Designing a nanobody against a transposase family protein

A phenylalanine on one helix is the landmark of this site, its ring meeting several side chains of the starting nanobody. The target is a transposase family protein, possibly a single domain of it. Nothing here is measured in the laboratory: structures and binding outcomes alike are computed predictions.

Target sequence: MINNVERIKKLKEENYQKIFGIKKNTFDKMLKLLNESYRIEHLRGGHPPKLSVLDRLVIMLSYYRDYRTMENIAFEYGVAKSTICECVKWVENILIKSEEFSLPKKGNLSGTLR

Starting nanobody: QVQLVESGGGLVQPGGRLRLSCAASGFTSPRYQFQWYRQSPGTERELVAAINIRRDKTDYGDSVKGRFTISRDNAKTTVYLEMNSLKPEDTATYYCSATEGFRFYWGRGTQVTVSS

Modelled complex:
Amino acid sequence: MINNVERIKKLKEENYQKIFGIKKNTFDKMLKLLNESYRIEHLRGGHPPKLSVLDRLVIMLSYYRDYRTMENIAFEYGVAKSTICECVKWVENILIKSEEFSLPKKGNLSGTLR
Amino acid sequence: QVQLVESGGGLVQPGGRLRLSCAASGFTSPRYQFQWYRQSPGTERELVAAINIRRDKTDYGDSVKGRFTISRDNAKTTVYLEMNSLKPEDTATYYCSATEGFRFYWGRGTQVTVSS
């Protein structure tokens, strides 16, 4: 099982740009927004998701920066391709609706605050 | 610095066989996954095959399943793609790639051409 919580703990701030194509401050702001959106959607609880909010953000950034296919990401995380597709769409929609970040072309991701 | 160097590409007739190799070096941990992608002109890259760290899980694109086999030799840090029953549709640049933590690496590619 992928453990992105532990991986993030080991990632130095200076490497966020190289790894994700965005600075840590931008990453943290995206994560905060996505966590709030998830919380609102799940106010009544429910089963833990297969992919955490952190996982979903990492997946979306990897898909856009690394020219990876959704099939390959699904193999890495041990989930269905459709789960990855829904994940990327979910993150994209939230970031677009916020109007705080530019939606990049695939392979040229950038994030900015308004 | 991670390097991935593909070899074994070439021209082959339909129904033929090829074996691609990708020599890898420079990883900072033993935890990495290998995959092969391919790309024809005017198309997006597609996943051909993937193999996990332990070699006990593999995945294949639908169009190559049953014809291609991915394997890895951890002692040599090398991943292979055995390609059998090759078709003109398999003509592409084949890229080795690897995943290590958050990092994703690409090789330079090797050309495979299947033609009479």

Residues are numbered sequentially along each chain, not by an antibody scheme. The nanobody, or binder, carries three variable loops, CDR1 to CDR3, on a framework. Each mutant makes one change to the running best, initially the starting design, and is compared with it.

Mutant 1. Which better describes Ala50 to Asn: a stronger binder than the running best, or a weaker one? Prediction: a much weaker one. Ala50, in CDR2, rests against the target's Phe75, and the mutant has no reliable docked position. A larger, polar amide probably fits poorly so close to the ring.

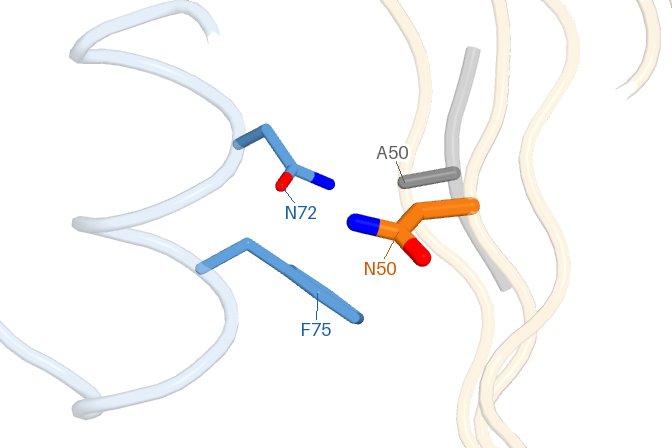
Ala50 to Asn near the target's Asn72 and Phe75, with the old side chain gray, the new one orange and target residues blue. In every panel, a dashed line is a polar contact in that particular model; the text follows the consensus of the predictions, so the two can differ.

Mutant 2. Is binding gained or reduced with Phe104 to Glu? Prediction: sharply reduced. This CDR3 ring lies against the target's Asp66 and Arg68, and with Glu the complex becomes uncertain. Glu could in principle pair with Arg68, but it gives up a flat packing surface and may be repelled by Asp66.

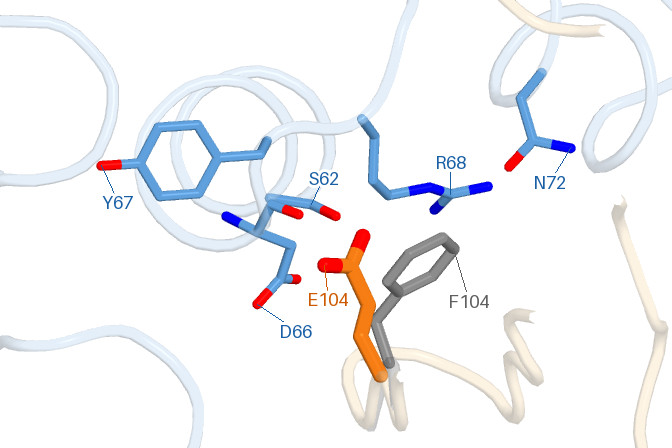
Phe104 to Glu, laid onto the earlier pose, with the target's Asp66, Tyr67 and Arg68.

Mutant 3. Should I prioritize Tyr32 to Asp when choosing which binders to make? Prediction: yes, binding rises. Tyr32, in CDR1, has no lasting target contact, whereas Asp forms a salt bridge with the target's Arg7, the likely source of the gain. The binder's Arg55 also gains a hydrogen bond to the backbone of the target's Phe75, although its Arg54 now sits near the like-charged Arg7. Asp32 joins the running best.

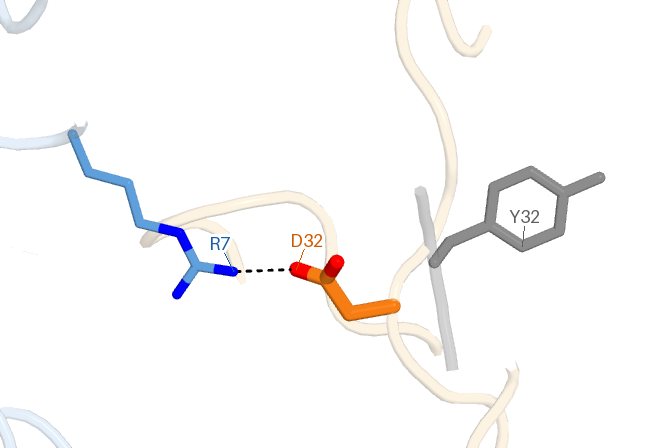
Tyr32 to Asp beside the target's Arg7.

Mutant 4. Does Lys57 to Glu make a stronger binder or a weaker one? Prediction: a far weaker one. Lys57, in CDR2, leans on the target's Phe75, and the mutant cannot be placed with confidence. That contact alone does not explain the loss. Glu may be unwelcome here because the binder's nearby Asp59 is also negative.

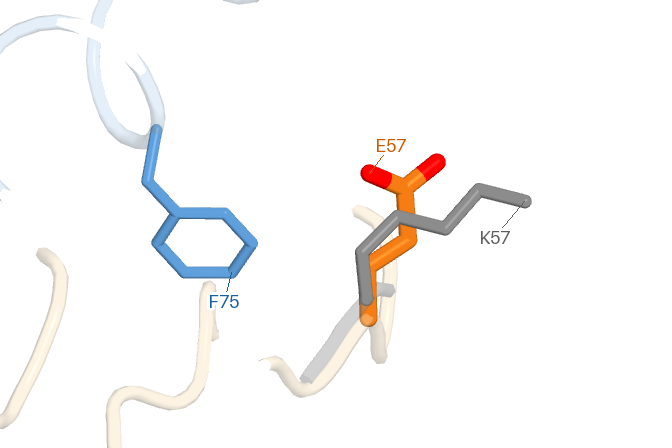
Lys57 to Glu, laid onto the earlier pose, with the target's Phe75.

Mutant 5. Is binding gained or reduced with Phe102 to Tyr? Prediction: greatly reduced. Phe102, in CDR3, nestles among the target's Asn4, Arg7, Ile8, Leu11, Ile19, Phe20 and Val58. Tyr yields no dependable complex, suggesting that this mostly hydrophobic pocket has neither room nor a partner for the added hydroxyl.

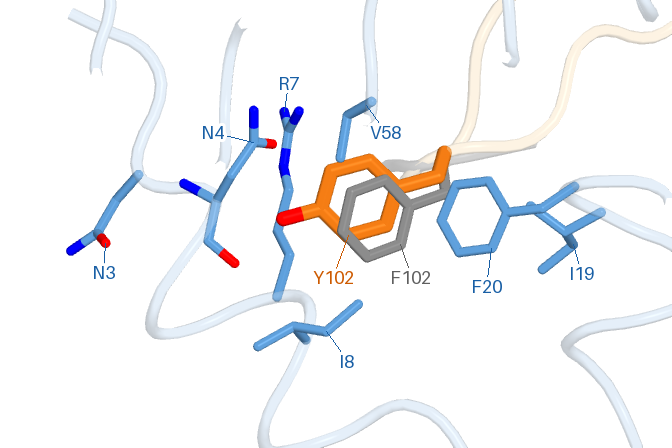
Phe102 to Tyr, laid onto the earlier pose, among target residues including Ile8, Ile19, Phe20 and Val58.

Mutant 6. Should I prioritize Gly101 to Ile? Prediction: no, binding falls steeply. Gly101, in CDR3, only grazes the target's Arg7, and with Ile the docking is unresolved. Glycine allows backbone shapes that branched residues resist, and the loop may need one to seat the neighboring residue 102.

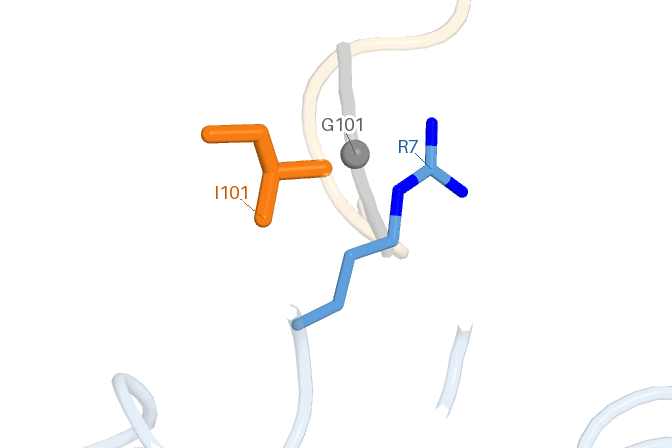
Gly101 to Ile beside the target's Arg7.

Mutant 7. Is the Asn52 to Ser mutant a stronger binder or a weaker one? Prediction: neither; it binds about equally. Both side chains touch the target's Phe75 from CDR2, so either small polar residue seems to serve. The running best keeps Asn52.

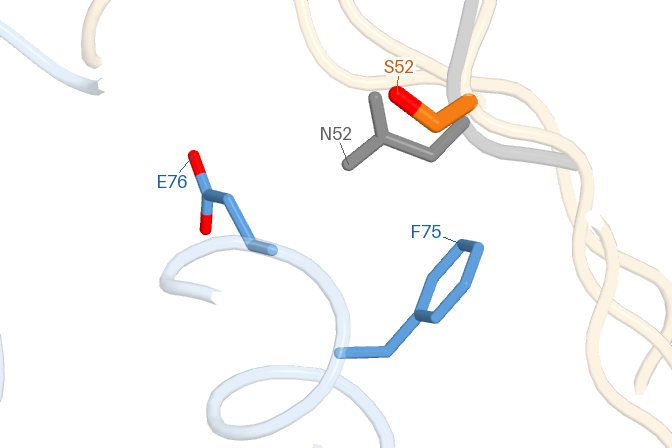
Asn52 to Ser near the target's Phe75 and Glu76.

Mutant 8. Is binding gained or reduced with Phe104 to Trp? Prediction: heavily reduced. No credible arrangement replaces the packing of this CDR3 residue on the target's Asp66 and Arg68. Trp is aromatic but bulkier, so together with the Glu result this suggests a space suited to a ring of Phe's size.

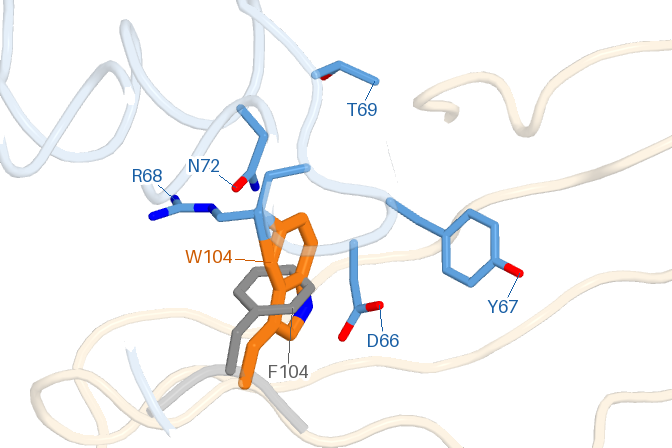
Phe104 to Trp with the target's Asp66, Tyr67, Arg68, Thr69 and Asn72.

Mutant 9. Should I prioritize Gln33 to Asn? Prediction: no, binding drops a long way. In the running best, Gln33 of CDR1 packs against the target's Phe75 and Glu76; with Asn, the binder's placement is in doubt. The amide survives but is one carbon shorter, so reach may matter.

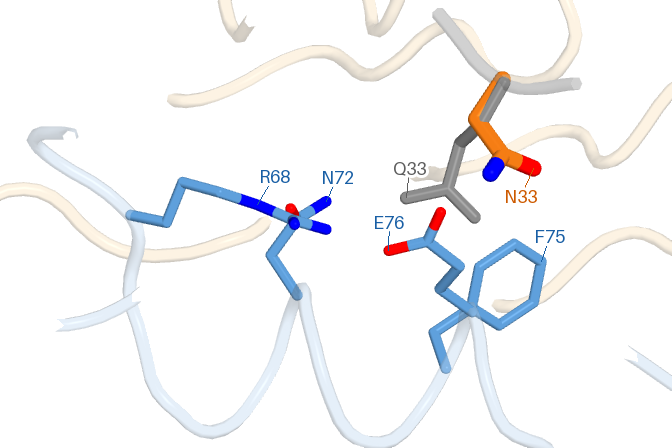
Gln33 to Asn near the target's Asn72, Phe75 and Glu76.

Mutant 10. Does Gln33 to Asp give a stronger binder or a weaker one? Prediction: a much weaker one, again without a trustworthy complex. Asp is as short as Asn and would also bring a negative charge toward the target's Glu76, which may compound a poor fit against Phe75.

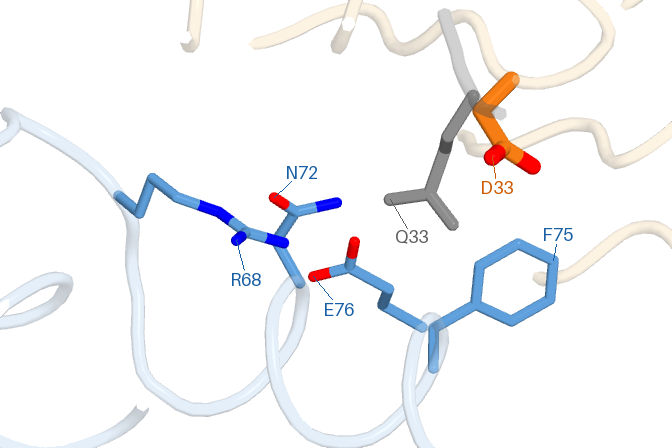
Gln33 to Asp near the target's Asn72, Phe75 and Glu76.

Mutant 11. Is binding gained or reduced with Gln33 to Lys? Prediction: strongly reduced. Lys has ample reach and could complement the target's Glu76, yet no clear binding position emerges. Taken together, the three substitutions suggest that this spot needs both the length and the neutral amide of Gln.

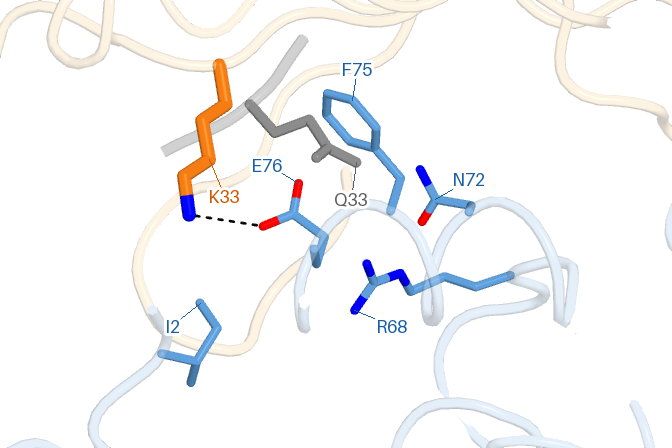
Gln33 to Lys near the target's Arg68, Phe75 and Glu76.

Mutant 12. Should I prioritize Phe102 to Leu? Prediction: yes, binding rises. Leu keeps this CDR3 position against the target's Arg7, Ile19, Phe20 and Val58, while giving up Asn4, Ile8 and Leu11. The lost contacts do not explain a gain, but a smaller nonpolar side chain may settle into the pocket with less strain, consistent with the Tyr result. Leu102 is carried forward.

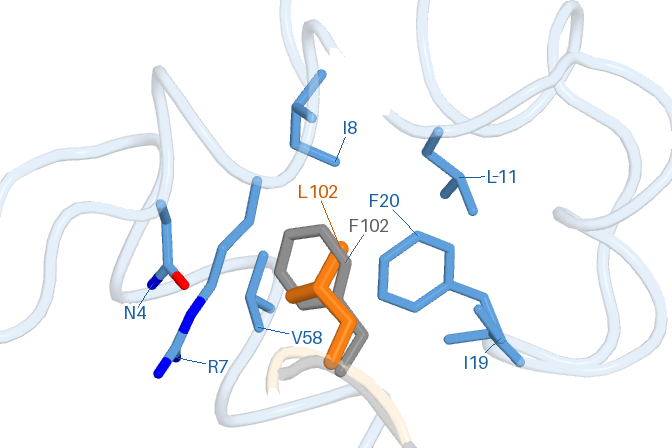
Phe102 to Leu among target residues including Arg7, Ile19, Phe20 and Val58.

Mutant 13. Which describes Gly101 to Thr: a stronger binder or a weaker one? Prediction: a far weaker one. Gly101 just brushes the target's Arg7 and Glu76, whereas Thr packs against Arg7 and hydrogen-bonds to it through its own backbone. However, the binder's Leu102 loses the target's Ile19 and Phe20. As with Ile, a branched residue probably distorts CDR3, costing more in the pocket than it gains outside.

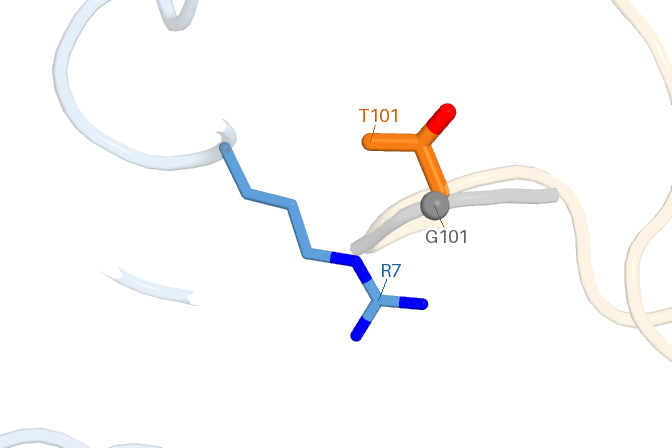
Gly101 to Thr beside the target's Arg7.

Mutant 14. Is binding gained or reduced with Asp32 to Glu? Prediction: neither; it is essentially unchanged. The longer acid keeps the CDR1 salt bridge to the target's Arg7, and the binder's Leu102 picks up the target's Leu11. Charge appears to matter more here than length. Asp32 stays.

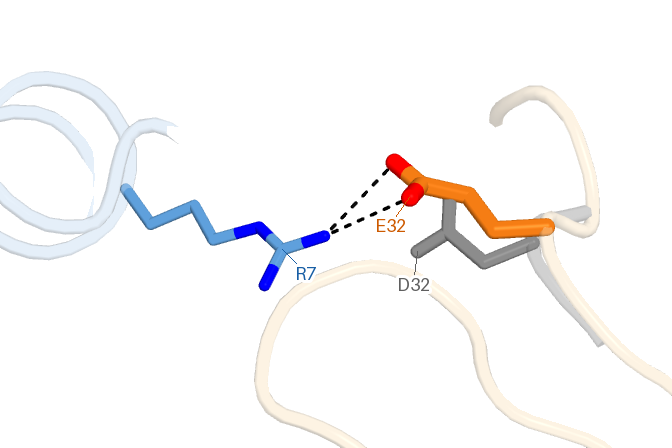
Asp32 to Glu beside the target's Arg7.

Mutant 15. Should I prioritize Thr99 to Asp? Prediction: no, binding falls sharply. Thr99, in CDR3, lightly touches the target's Arg68 and Glu76. The mutant docks differently, with Asp making only glancing contact with the target's Lys50. Such faint contacts explain little, though a new charge near Glu76 might unsettle the original arrangement.

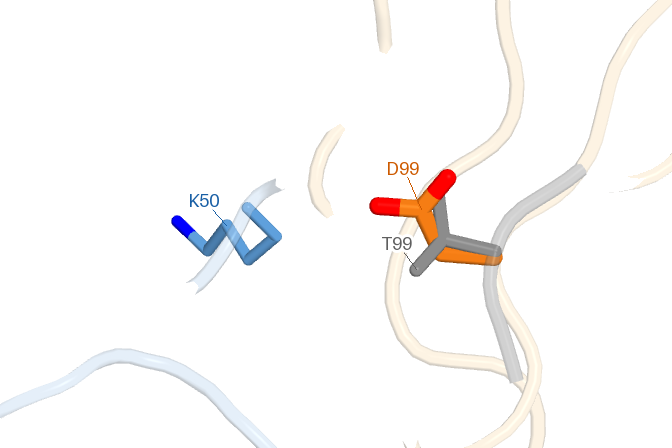
Thr99 to Asp, with the old binder laid onto the new pose, near the target's Lys50.

Mutant 16. Is the Asp59 to Leu mutant a stronger binder or a weaker one? Prediction: a stronger one. Asp59, in CDR2, contacts the target's Phe75; Leu keeps that contact and adds Glu71. A nonpolar side chain probably suits both the ring and the carbon stem of Glu71, and it removes a negative charge near that acid. Leu59 enters the running best.

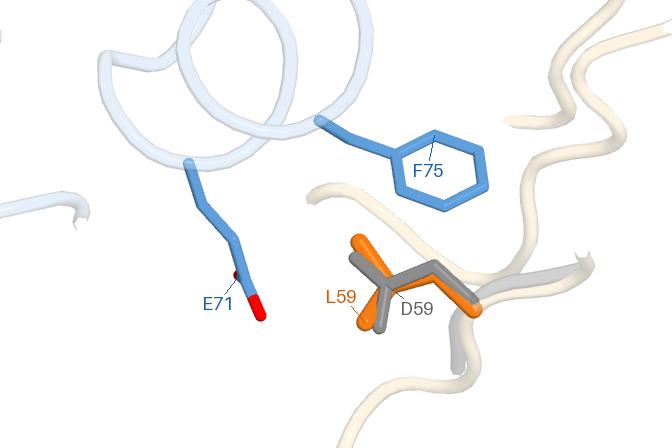
Asp59 to Leu with the target's Glu71 and Phe75.

Mutant 17. Is binding gained or reduced with Gln35 to Lys? Prediction: severely reduced. Gln35, in CDR1, packs against the target's Asn72 and hydrogen-bonds to it, while Lys leaves the complex ill-defined. An amide can both donate and accept hydrogen bonds; Lys only donates, and its charge may be costly to bury.

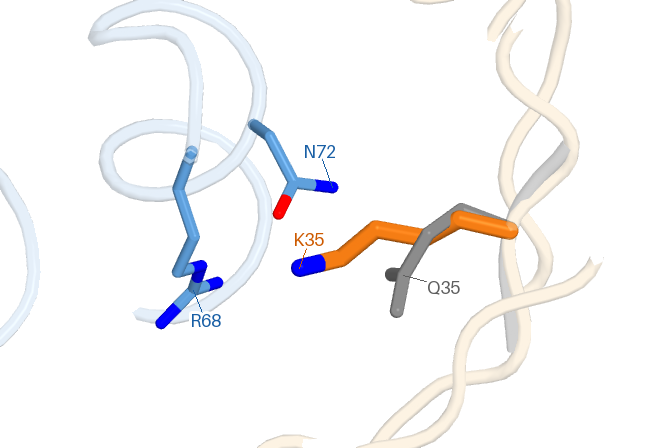
Gln35 to Lys, laid onto the earlier pose, with the target's Arg68 and Asn72.

Mutant 18. Should I prioritize Lys57 to Glu, now that the binder carries Leu59 and Leu102? Prediction: no particular reason; binding is about the same. Glu rests on the target's Phe75 as Lys does, and the binder's Arg55 gains a hydrogen bond to the backbone of the target's Glu76. The contrast with mutant 4 could reflect the removal of Asp59 or a better-seated CDR3; these mutants cannot separate the two. Lys57 stays.

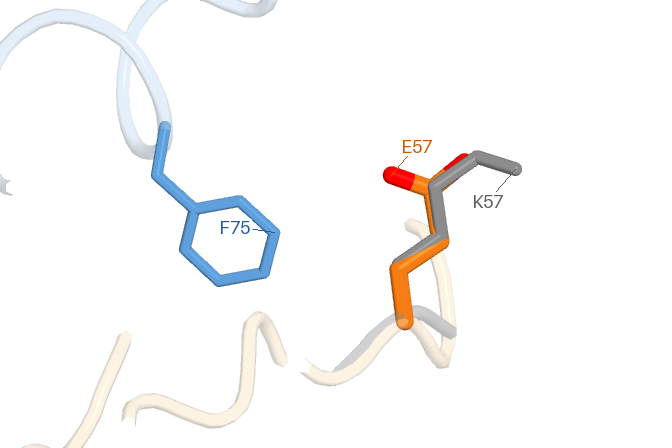
Lys57 to Glu beside the target's Phe75.

The best design overall is mutant 16, which combines Tyr32 to Asp, Phe102 to Leu and Asp59 to Leu. It is predicted to bind far better than the starting nanobody, with a confidently modelled interface.

Final sequence: QVQLVESGGGLVQPGGRLRLSCAASGFTSPRDQFQWYRQSPGTERELVAAINIRRDKTLYGDSVKGRFTISRDNAKTTVYLEMNSLKPEDTATYYCSATEGLRFYWGRGTQVTVSS

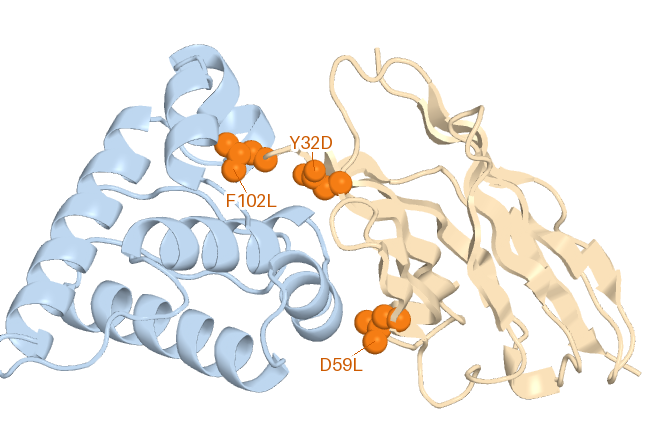
The whole final complex, with the target pale blue, the binder pale orange and side chains that differ from the start as orange spheres.

What does this target want from a binder? Around its Phe75, the predictions favor close packing by the binder's Gln33, a small Ala50, Asn or Ser at 52, and a nonpolar Leu59 that also reaches the target's Glu71. The target's Asn72 takes hydrogen bonds from the binder's Gln35 and framework Tyr37, the latter never varied here.

At the pocket lined by the target's Ile19 and Phe20, the predictions favor Leu at binder position 102, preceded by a flexible Gly101. They also favor an acid at binder position 32 to pair with the target's Arg7, and Phe at 104 against the target's Asp66 and Arg68.

On the binder, they argue against Asn at 50, Tyr at 102, branched residues at 101, Glu or Trp at 104, Asp at 99, and shortening or charging Gln33. Lys at 35 is also disfavored, and Glu at 57 is tolerated only in the design carrying both new leucines.